Reading a predicted antibody interface, one pair of substitutions at a time

A tyrosine on one strand of the target, within reach of both antibody chains, is the most distinctive feature of this site: it offers an aromatic ring to pack against and a hydroxyl that can hydrogen-bond. The target is a bacterial DUF1824 family protein, and the sequence shown may be only one domain of it. The binder is an antibody Fv, a heavy-chain and a light-chain variable domain. Structures and binding outcomes here are all computed, and no experiment has yet tested them.

Target sequence: MTETIATRPLSEAERRLAQWMLEQGGPAASSFLEQLACAEATMWRCACGCASFDFKVTGQPVAPPGVGLLGDFMVDEGADSYGVFIYQSDGILSGVEVYGLGGDAPKTLPEPQQLRPLPLGVLG

Starting antibody, heavy chain then light chain: VH: EVQLVESGAEVKKPGSSVKVSCKASGGSFRNYTDSWVRQAPGQGLEWMGGISPSDGKTNYAQKFQGRVTITADRSTSTVYMELSGLRSEDTAVYYCARAPLADWYAANHLWGRGTLVTVSS VL: QSVLTQPPSASGTPGQRVTISCSGSSSNIGDNYVYWYQQLPGTAPKLLIYRDDIRASGVPDRFSGSKSGTSASLAISGLRSEDEADYYCATLDSITDTAVFGGGTKLTVL

Modelled complex:
């Protein structure tokens, strides 16, 4: 069953950050740049107002549940630390997640210059 | 802002089961793991098991394999832990905890207040 | 017995530096990031150090973490009376895909 879902264009910040993160992740992550070029965001919004967002890739189904990490990053300047990762599921670009580490998740996306890459964890 | 709210304290008889719930109020992120960690009086923290609510995958500490079952209801943002065959040494505070999926079960930045389960005849 | 070994207690006086060790194996600390938790009396644990050496939000810079081989260390400089708490290291085990905690260290500020 092909389902039409409502989408919106990625914001400039969303596209810039996603592109930068995929470029940092080597050949496996960089291979998703083609999907990013055809991606919009879903209309999903976190109830907390955080900056996390989901992709909808034109010509692909909605990504199934699951997290295959493509890039893992940290922002630790200032008083608050938080994490950001970009992920896929079943070969489909799925989303960008921001989360707090003892504080609230950020309500706006970081600039790429703020990100420090982290090695991918043992389990992804 | 985001809080994990656990169900209330329980008093149980040996041999019975207990099911503790943990509800997330609001959401800071969707791709996380939830773990259950217990602490007997005067003792240290003991990881029991965890679940990824997005796909339902679970892992359990060997000590609890066969006695613990962790489930999730994504529609209510609630995770459950059921422990069977209760004994007096299962008397403990049971915490739920949440970590980003990228760190699997180890980076628990959100914790419930804990649920005291007392096993007494 | 804890898979991760911590001293059961540590102590210091205000202003001093204390360290708390955490020893493990290749399949846990050797393969994985180490996390530190603080537990004040009567409260839930609080994440203190993320991924070996990154402070969680709101954690003062006098707390620091480090890792070498199969051992990790938490250091607290400028010790204060409010630092009196239990401290736990934690990590993953690559063989079992589970988390493990150290036995905990009770820090007393004299």
């Amino acid at each position: 069953m092909t389902e039409t879902i409502a989408t919106r264009p990625l914001s400039e910040a969303e596209r810039r950050l996603a592109q930068w993160m995929l470029e940092q992740g080597g050949p496996a992550a960089s291979s998703f740049l083609e999907q990013l070029a055809c991606a919009e965001a879903t209309m999903w919004r976190c109830a907390c107002g955080c900056a996390s967002f989901d992709f909808k890739v034109t010509g692909q189904p909605v990504a199934p549940p699951g997290v295959g990490l493509l890039g893992d990053f940290m922002v630790d300047e200032g008083a608050d630390s938080y994490g950001v990762f970009i992920y896929q599921s079943d070969g489909i670009l799925s989303g960008v997640e921001v989360y707090g580490l003892g504080g609230d998740a950020p309500k706006t996306l970081p600039e790429p210059q703020q990100l420090r890459p982290l090695p991918l964890g043992v389990l992804g | 802002e985001v809080q994990l709210v656990e169900s209330g304290a329980e008093v149980k008889k040996p041999g019975s089961s207990v099911k503790v719930s943990c509800k997330a109020s609001g959401g800071s992120f969707r791709n996380y793991t939830d773990s259950w960690v217990r602490q007997a009086p005067g003792q240290g923290l003991e990881w029991m098991g965890g679940i990824s609510p997005s796909d339902g995958k679970t892992n359990y500490a060997q000590k609890f394999q066969g006695r613990v079952t962790i489930t999730a209801d994504r529609s209510t943002s609630t995770v459950y832990m059921e422990l069977s065959g209760l004994r007096s040494e299962d008397t403990a505070v049971y915490y739920c905890a949440r970590a980003p999926l990228a760190d699997w079960y180890a980076a628990n930045h959100l914790w419930g207040r804990g649920t005291l389960v007392t096993v007494s005849s | 017995q804890s898979v991760l070994t911590q001293p059961p207690s540590a102590s210091g006086t205000p202003g001093q530096r204390v360290t708390i060790s955490c020893s493990g194996s290749s399949s846990n600390i050797g393969d994985n990031y180490v996390y530190w938790y603080q537990q004040l009396p009567g409260t839930a644990p609080k994440l203190l150090i993320y991924r070996d050496d990154i402070r969680a939000s709101g954690v003062p810079d006098r707390f620091s973490g480090s890792k070498s081989g199969t051992s990790a260390s938490l250091a607290i400089s400028g010790l204060r009376s409010e630092d009196e708490a239990d401290y736990y290291c934690a990590t993953l085990d690559s063989i079992t895909d589970t988390a493990v905690f150290g036995g905990g260290t009770k820090l007393t500020v004299l």

Residues are numbered sequentially along each chain. The tyrosine is target Y99. Around it lie the hydrophobic residues M74, F85, L101, L118 and L123, the acids D54, D72 and E97, and the base R116. In the starting model, heavy-chain F29 and P100 pack against Y99, and light-chain Y50 hydrogen-bonds to it. Heavy-chain R30 forms a salt bridge with target D54, and light-chain R51 forms one with target D72. This starting design is the first incumbent, the design each variant must beat.

Variant 1. What happens when two neighbors in CDR-H1 change together, heavy-chain F29→L/R30→E?
Result: the pair is predicted to be damaging, and the incumbent stays. F29 had packed on target E97 and Y99. R30 had packed on W44, paired with D54, and hydrogen-bonded to E97 through its own backbone. The model gives no reliable placement for the new side chains, so their contacts cannot be described. A likely reason is charge: a glutamate cannot replace arginine's attraction to an aspartate. The share due to F29→L is unknown.

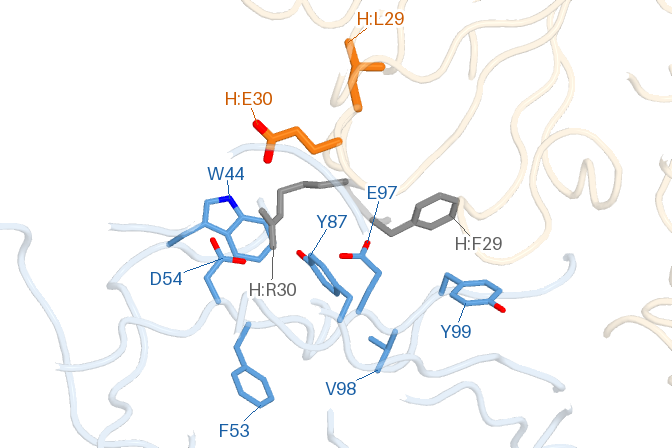
Heavy-chain F29→L/R30→E laid onto the earlier design's pose, with the old side chains gray, the new ones orange and target residues including W44, D54, E97 and Y99 blue. Each close-up shows one of several predicted models, with close polar atoms joined by dashes; the text goes by what most predictions agree on, which may be fewer bonds.

Variant 2. Can CDR-H3 do with less bulk, through heavy-chain A99→G/W104→D?
Result: this is a far better predicted binder, and it becomes the incumbent. Yet the local contacts hardly change. Residue 99 has no steady target contact before or after, and residue 104 packs on target L123 both as tryptophan and as aspartate. Elsewhere, light-chain Y50 now packs on Y99 and light-chain A56 on L101, while light-chain Y33 loses its hydrogen bond to the backbone of P119 and the backbone of light-chain R55 loses one to S81. These mixed changes do not explain so large a gain, nor show which substitution matters.

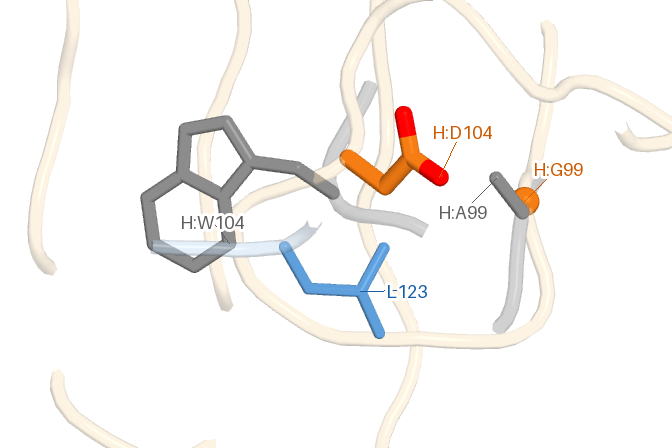
Heavy-chain A99→G/W104→D, shown with target L123.

Variant 3. Would a positive charge in CDR-H3 and a larger side chain in CDR-L2 help, as heavy-chain P100→K/light-chain A56→L?
Result: the variant scores far below the incumbent, which is kept. On paper, K100 looks attractive: P100 packed only on Y99, whereas the lysine also reaches F85, hydrogen-bonds to Y99 and forms a salt bridge with D72. L56 packs on L101, as A56 did. But light-chain Y50 stops packing on M74 and Y99, and that loss may outweigh the new contacts. The two substitutions cannot be separated.

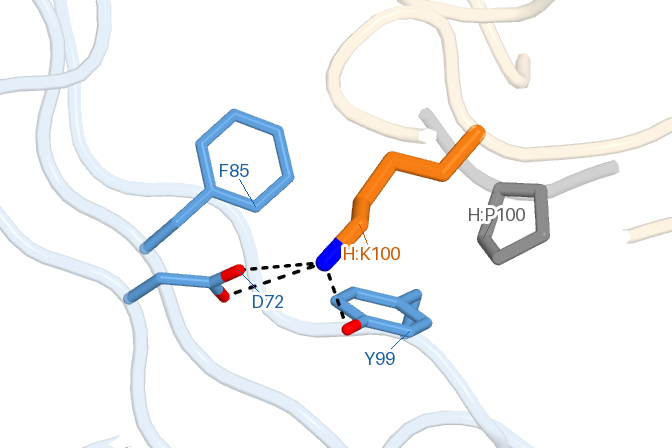
Heavy-chain P100→K, shown with target D72, F85 and Y99.

Variant 4. What if two CDR-H3 side chains each lose a polar feature, a charge in one and a hydroxyl in the other, with heavy-chain D103→N/Y105→F?
Result: the pair is predicted to be advantageous and is carried forward as the new incumbent. Neither site accounts for it directly. Residue 103 only grazes target L123 in both forms, and residue 105 makes no steady contact in either. The gains appear nearby: heavy-chain L101 packs on L69, heavy-chain A102 packs on V67, and light-chain Y33 regains its hydrogen bond to the backbone of P119. Whether the substitutions cause these shifts is unclear.

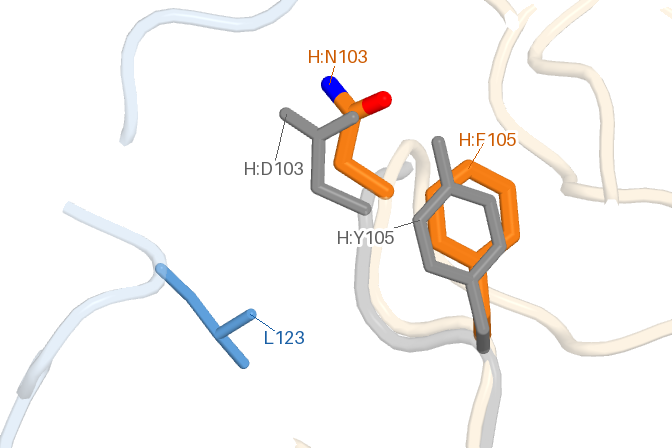
Heavy-chain D103→N/Y105→F, shown with target L123.

Variant 5. How does the interface respond to an acid in CDR-H3 and a proline in CDR-L2, heavy-chain H109→D/light-chain A56→P?
Result: the pair is predicted to be tolerated, with no clear change, so the incumbent stands. Both original residues pack on target L101, and so do both replacements, which probably explains the near-tie. Light-chain I54 also gains packing on R116, and light-chain R55 and S57 gain hydrogen bonds at S81, but these additions bring no predicted benefit.

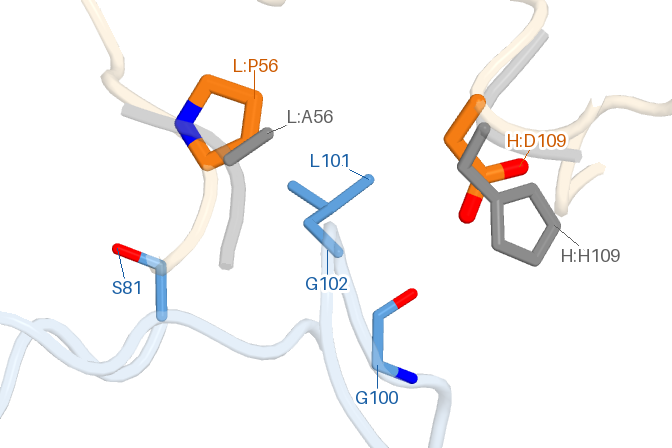
Heavy-chain H109→D and light-chain A56→P, shown with target S81, G100, L101 and G102.

Variant 6. Do two light-chain tyrosines need their hydroxyls? Light-chain Y33→H/Y50→F changes one in CDR-L1 and one in the framework.
Result: the variant scores level with the incumbent, which remains in place. H33 keeps the hydrogen bond to the backbone of P119 and adds packing on that proline. F50 keeps the packing on M74, Y99 and L101 but gives up the hydrogen bond to Y99. Preserved ring packing may explain why little is lost, though a small gain at one position could be hiding a small cost at the other.

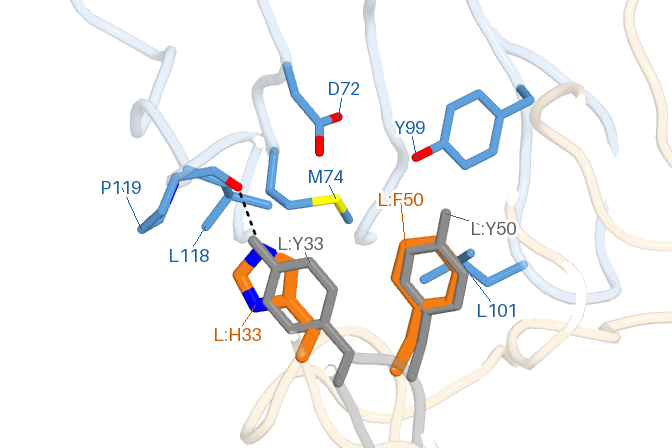
Light-chain Y33→H/Y50→F, shown with target M74, Y99, L101, L118 and P119.

Variant 7. Are conservative changes safe here, such as light-chain D31→E/I54→L in CDR-L1 and CDR-L2?
Result: no, this is a poorer predicted binder, and the incumbent holds. The contacts do not say why. D31 had no steady partner, and E31 only brushes V122. Residue 54 packs on M74 as isoleucine and as leucine, and heavy-chain F29 even gains packing on Y99. The result is a reminder that similar contact lists can come with different predictions.

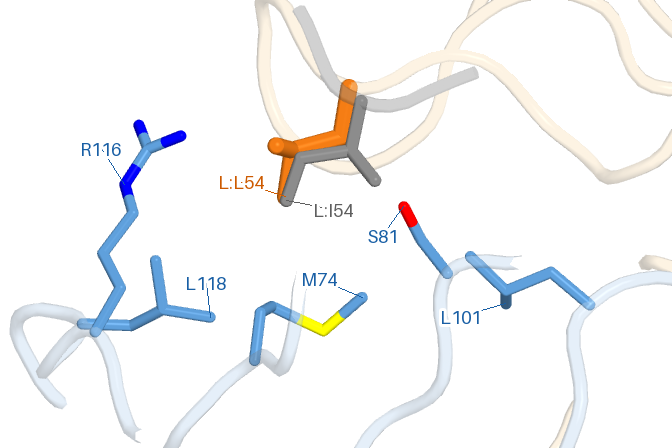
Light-chain I54→L, shown with target M74, S81, L101, R116 and L118.

Variant 8. Can the light chain trade a tyrosine for an aliphatic residue and a leucine for a large aromatic one, with light-chain Y33→I/L92→W?
Result: the pair is predicted to be damaging, and the incumbent is unchanged. Y33 had hydrogen-bonded to the backbone of P119; I33 cannot do so through its side chain and finds no steady contact. L92, in CDR-L3, had touched V122 and L123 lightly, and W92 holds neither. Losing the polar contact at position 33 without gaining packing is a plausible cause, but the tryptophan may share the blame.

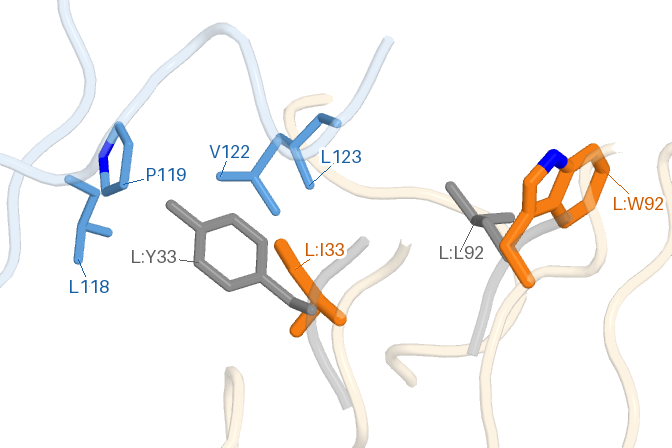
Light-chain Y33→I/L92→W, shown with target L118, P119, V122 and L123.

Variant 9. What follows from trimming one hydrophobic side chain and removing a hydroxyl, with heavy-chain L101→V/light-chain Y33→F?
Result: the variant scores above the incumbent and replaces it. In CDR-H3, L101 packed on L69 and F85, while V101 packs on F85 and Y99. In CDR-L1, F33 gives up the hydrogen bond to the backbone of P119 but packs on L118 and P119. A nonpolar ring suits those two hydrophobic neighbors, which may be part of the reason. How the credit divides between the chains is unknown.

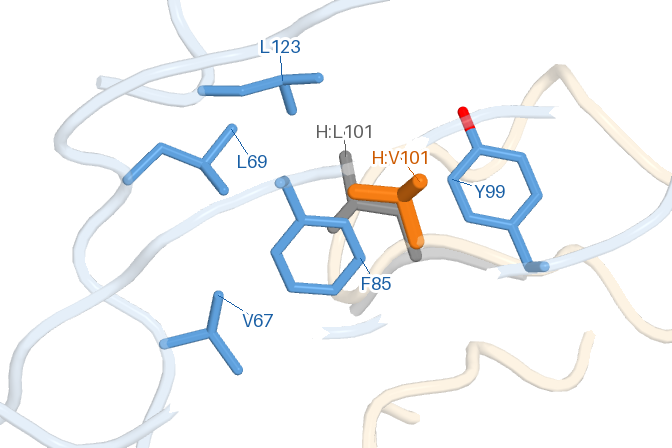
Heavy-chain L101→V, shown with target V67, L69, F85, Y99 and L123.

Variant 10. Does a negative charge suit CDR-H1, tested as heavy-chain N31→D alongside light-chain R55→K in CDR-L2?
Result: this is a poorer predicted binder, and the incumbent stays. N31 packs on V67, Y87 and E97 and hydrogen-bonds to Y87 and E97. D31 keeps V67 and the Y87 hydrogen bond, but now sits near E97 with the same charge, a likely source of repulsion. R55 touches G78, S81 and L101 only lightly, and K55 still brushes the last two, so its role looks smaller, though it is not isolated.

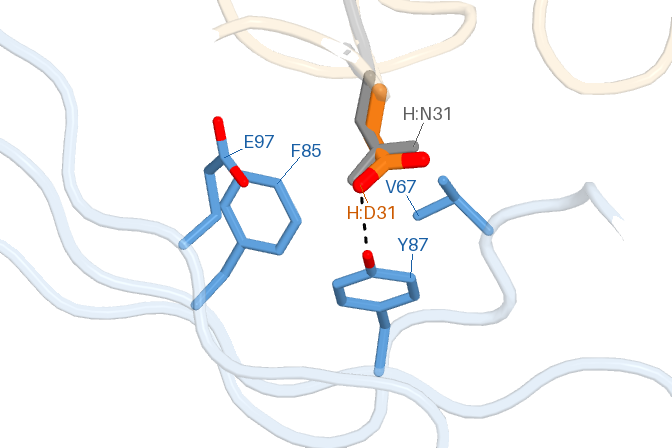
Heavy-chain N31→D, shown with target V67, F85, Y87 and E97.

Variant 11. How much do two lightly engaged side chains matter, when heavy-chain S28→G/light-chain L92→I alters CDR-H1 and CDR-L3?
Result: the pair is predicted to be tolerated, leaving the incumbent where it was. S28 makes slight contact with W44, C46 and C48, and G28 still grazes the two cysteines. L92's faint contacts with V122 and L123 disappear in I92. With so little to lose at either site, a near-tie is unsurprising.

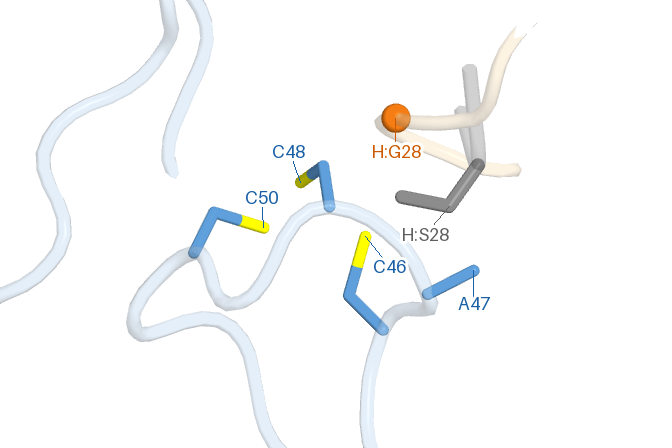
Heavy-chain S28→G, shown with target C46, A47, C48 and C50.

Variant 12. Can CDR-H2 take a long, charged side chain while CDR-L2 gives up a little bulk, as heavy-chain S54→R/light-chain I54→V?
Result: there is no meaningful predicted difference, and the incumbent is retained. Heavy-chain S54 lightly touches P65, G66 and V67; R54 lightly touches P65 and Y87, with no salt bridge. Light-chain V54 packs on M74 just as I54 did, which fits the flat outcome.

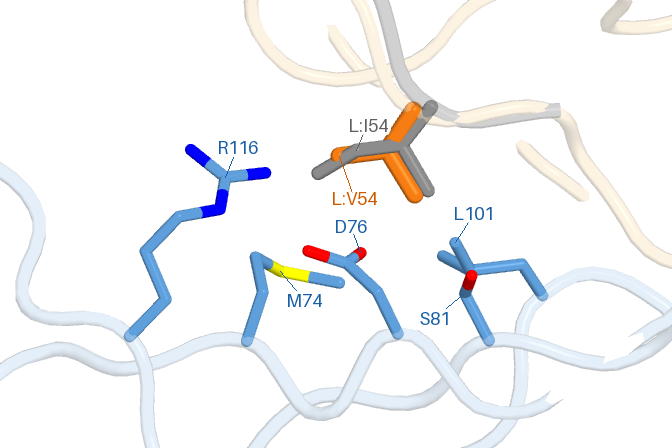
Light-chain I54→V, shown with target M74, D76, S81, L101 and R116.

Variant 13. Would an aromatic ring at the tip of the interface with Y99 help, if heavy-chain P100→Y is joined by light-chain Y50→F?
Result: the variant scores below the incumbent, which is kept. Y100 packs on Y99, as P100 did, so the larger ring adds no listed partner. F50 again keeps its packing on M74, Y99 and L101 and loses the hydrogen bond to Y99. Light-chain D53 also loses its salt bridge with R116, which may contribute. The same Y50→F was tolerated in other company, so it is not clearly the culprit.

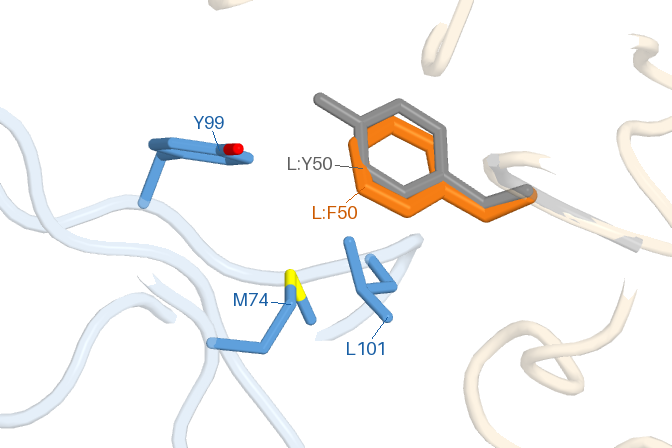
Light-chain Y50→F, shown with target M74, Y99 and L101.

Variant 14. Is there room for a bigger hydrophobic side chain in CDR-H3, with heavy-chain S54→A/V101→F?
Result: the pair is predicted to be damaging, and the incumbent is not replaced. V101 packs on F85 and Y99. F101 keeps F85, loses Y99 and spreads onto L69, D72 and L123. More neighbors do not mean a better prediction; the phenylalanine may simply be too large here. A54 touches only P65, a small loss from an already weak contact.

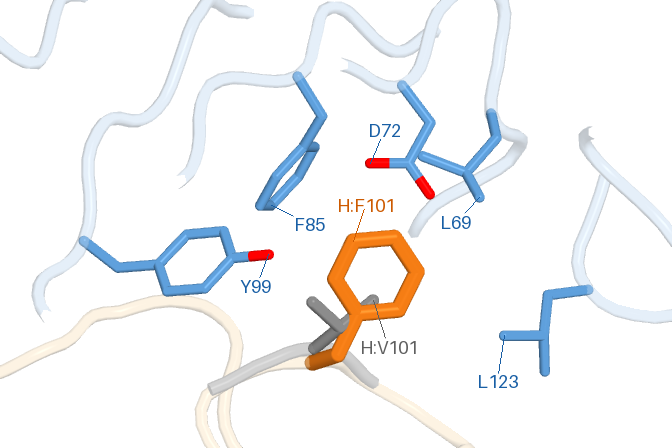
Heavy-chain V101→F, shown with target L69, D72, F85, Y99 and L123.

The overall best is therefore the variant 9 design, predicted to be far better than the start. It carries heavy-chain A99→G, L101→V, D103→N, W104→D and Y105→F, with light-chain Y33→F.

Final antibody, heavy chain then light chain: VH: EVQLVESGAEVKKPGSSVKVSCKASGGSFRNYTDSWVRQAPGQGLEWMGGISPSDGKTNYAQKFQGRVTITADRSTSTVYMELSGLRSEDTAVYYCARGPVANDFAANHLWGRGTLVTVSS VL: QSVLTQPPSASGTPGQRVTISCSGSSSNIGDNFVYWYQQLPGTAPKLLIYRDDIRASGVPDRFSGSKSGTSASLAISGLRSEDEADYYCATLDSITDTAVFGGGTKLTVL

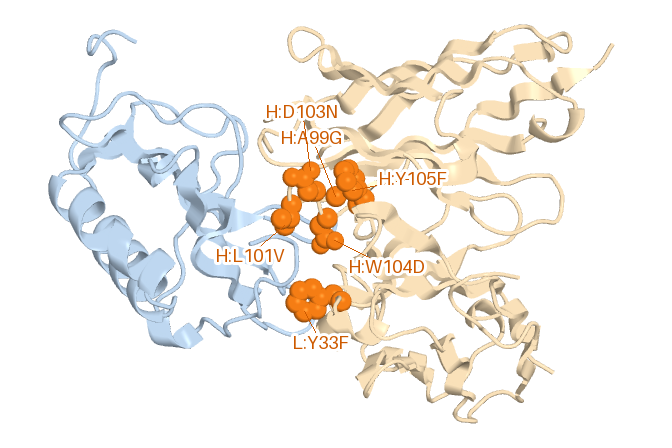
The whole final complex, with the target pale blue, the binder pale orange and the side chains that differ from the start shown as orange spheres.

What does this target want from a binder? Around Y99, the predictions favor compact hydrophobic contact from CDR-H3: proline at heavy-chain 100 and valine at 101. Lysine and tyrosine at 100, and phenylalanine at 101, all came with poorer predictions, though always beside another substitution. Light-chain Y50 supports the same region by packing on M74, Y99 and L101. Its ring looks more important than its hydroxyl, but that remains uncertain.

Facing the acidic residues, the sensible choices are a base at heavy-chain 30, opposite D54, and a neutral, hydrogen-bonding asparagine at 31, beside Y87 and E97. Acids at these two positions are best avoided. Light-chain R51, paired with D72, and D53, paired with R116, complete the charge pattern, although neither was itself varied.

At light-chain 33, an aromatic ring that reaches L118 and P119 is favored; histidine was tolerated, while isoleucine appeared in a poorer variant. At light-chain 54, isoleucine or valine looks suitable against M74, and leucine is doubtful. Lightly engaged positions such as heavy-chain 28 and 54 seem to leave more freedom. Finally, the large gain with A99→G/W104→D has no clear explanation in the contacts, so it is better treated as a lead to test one substitution at a time than as a rule.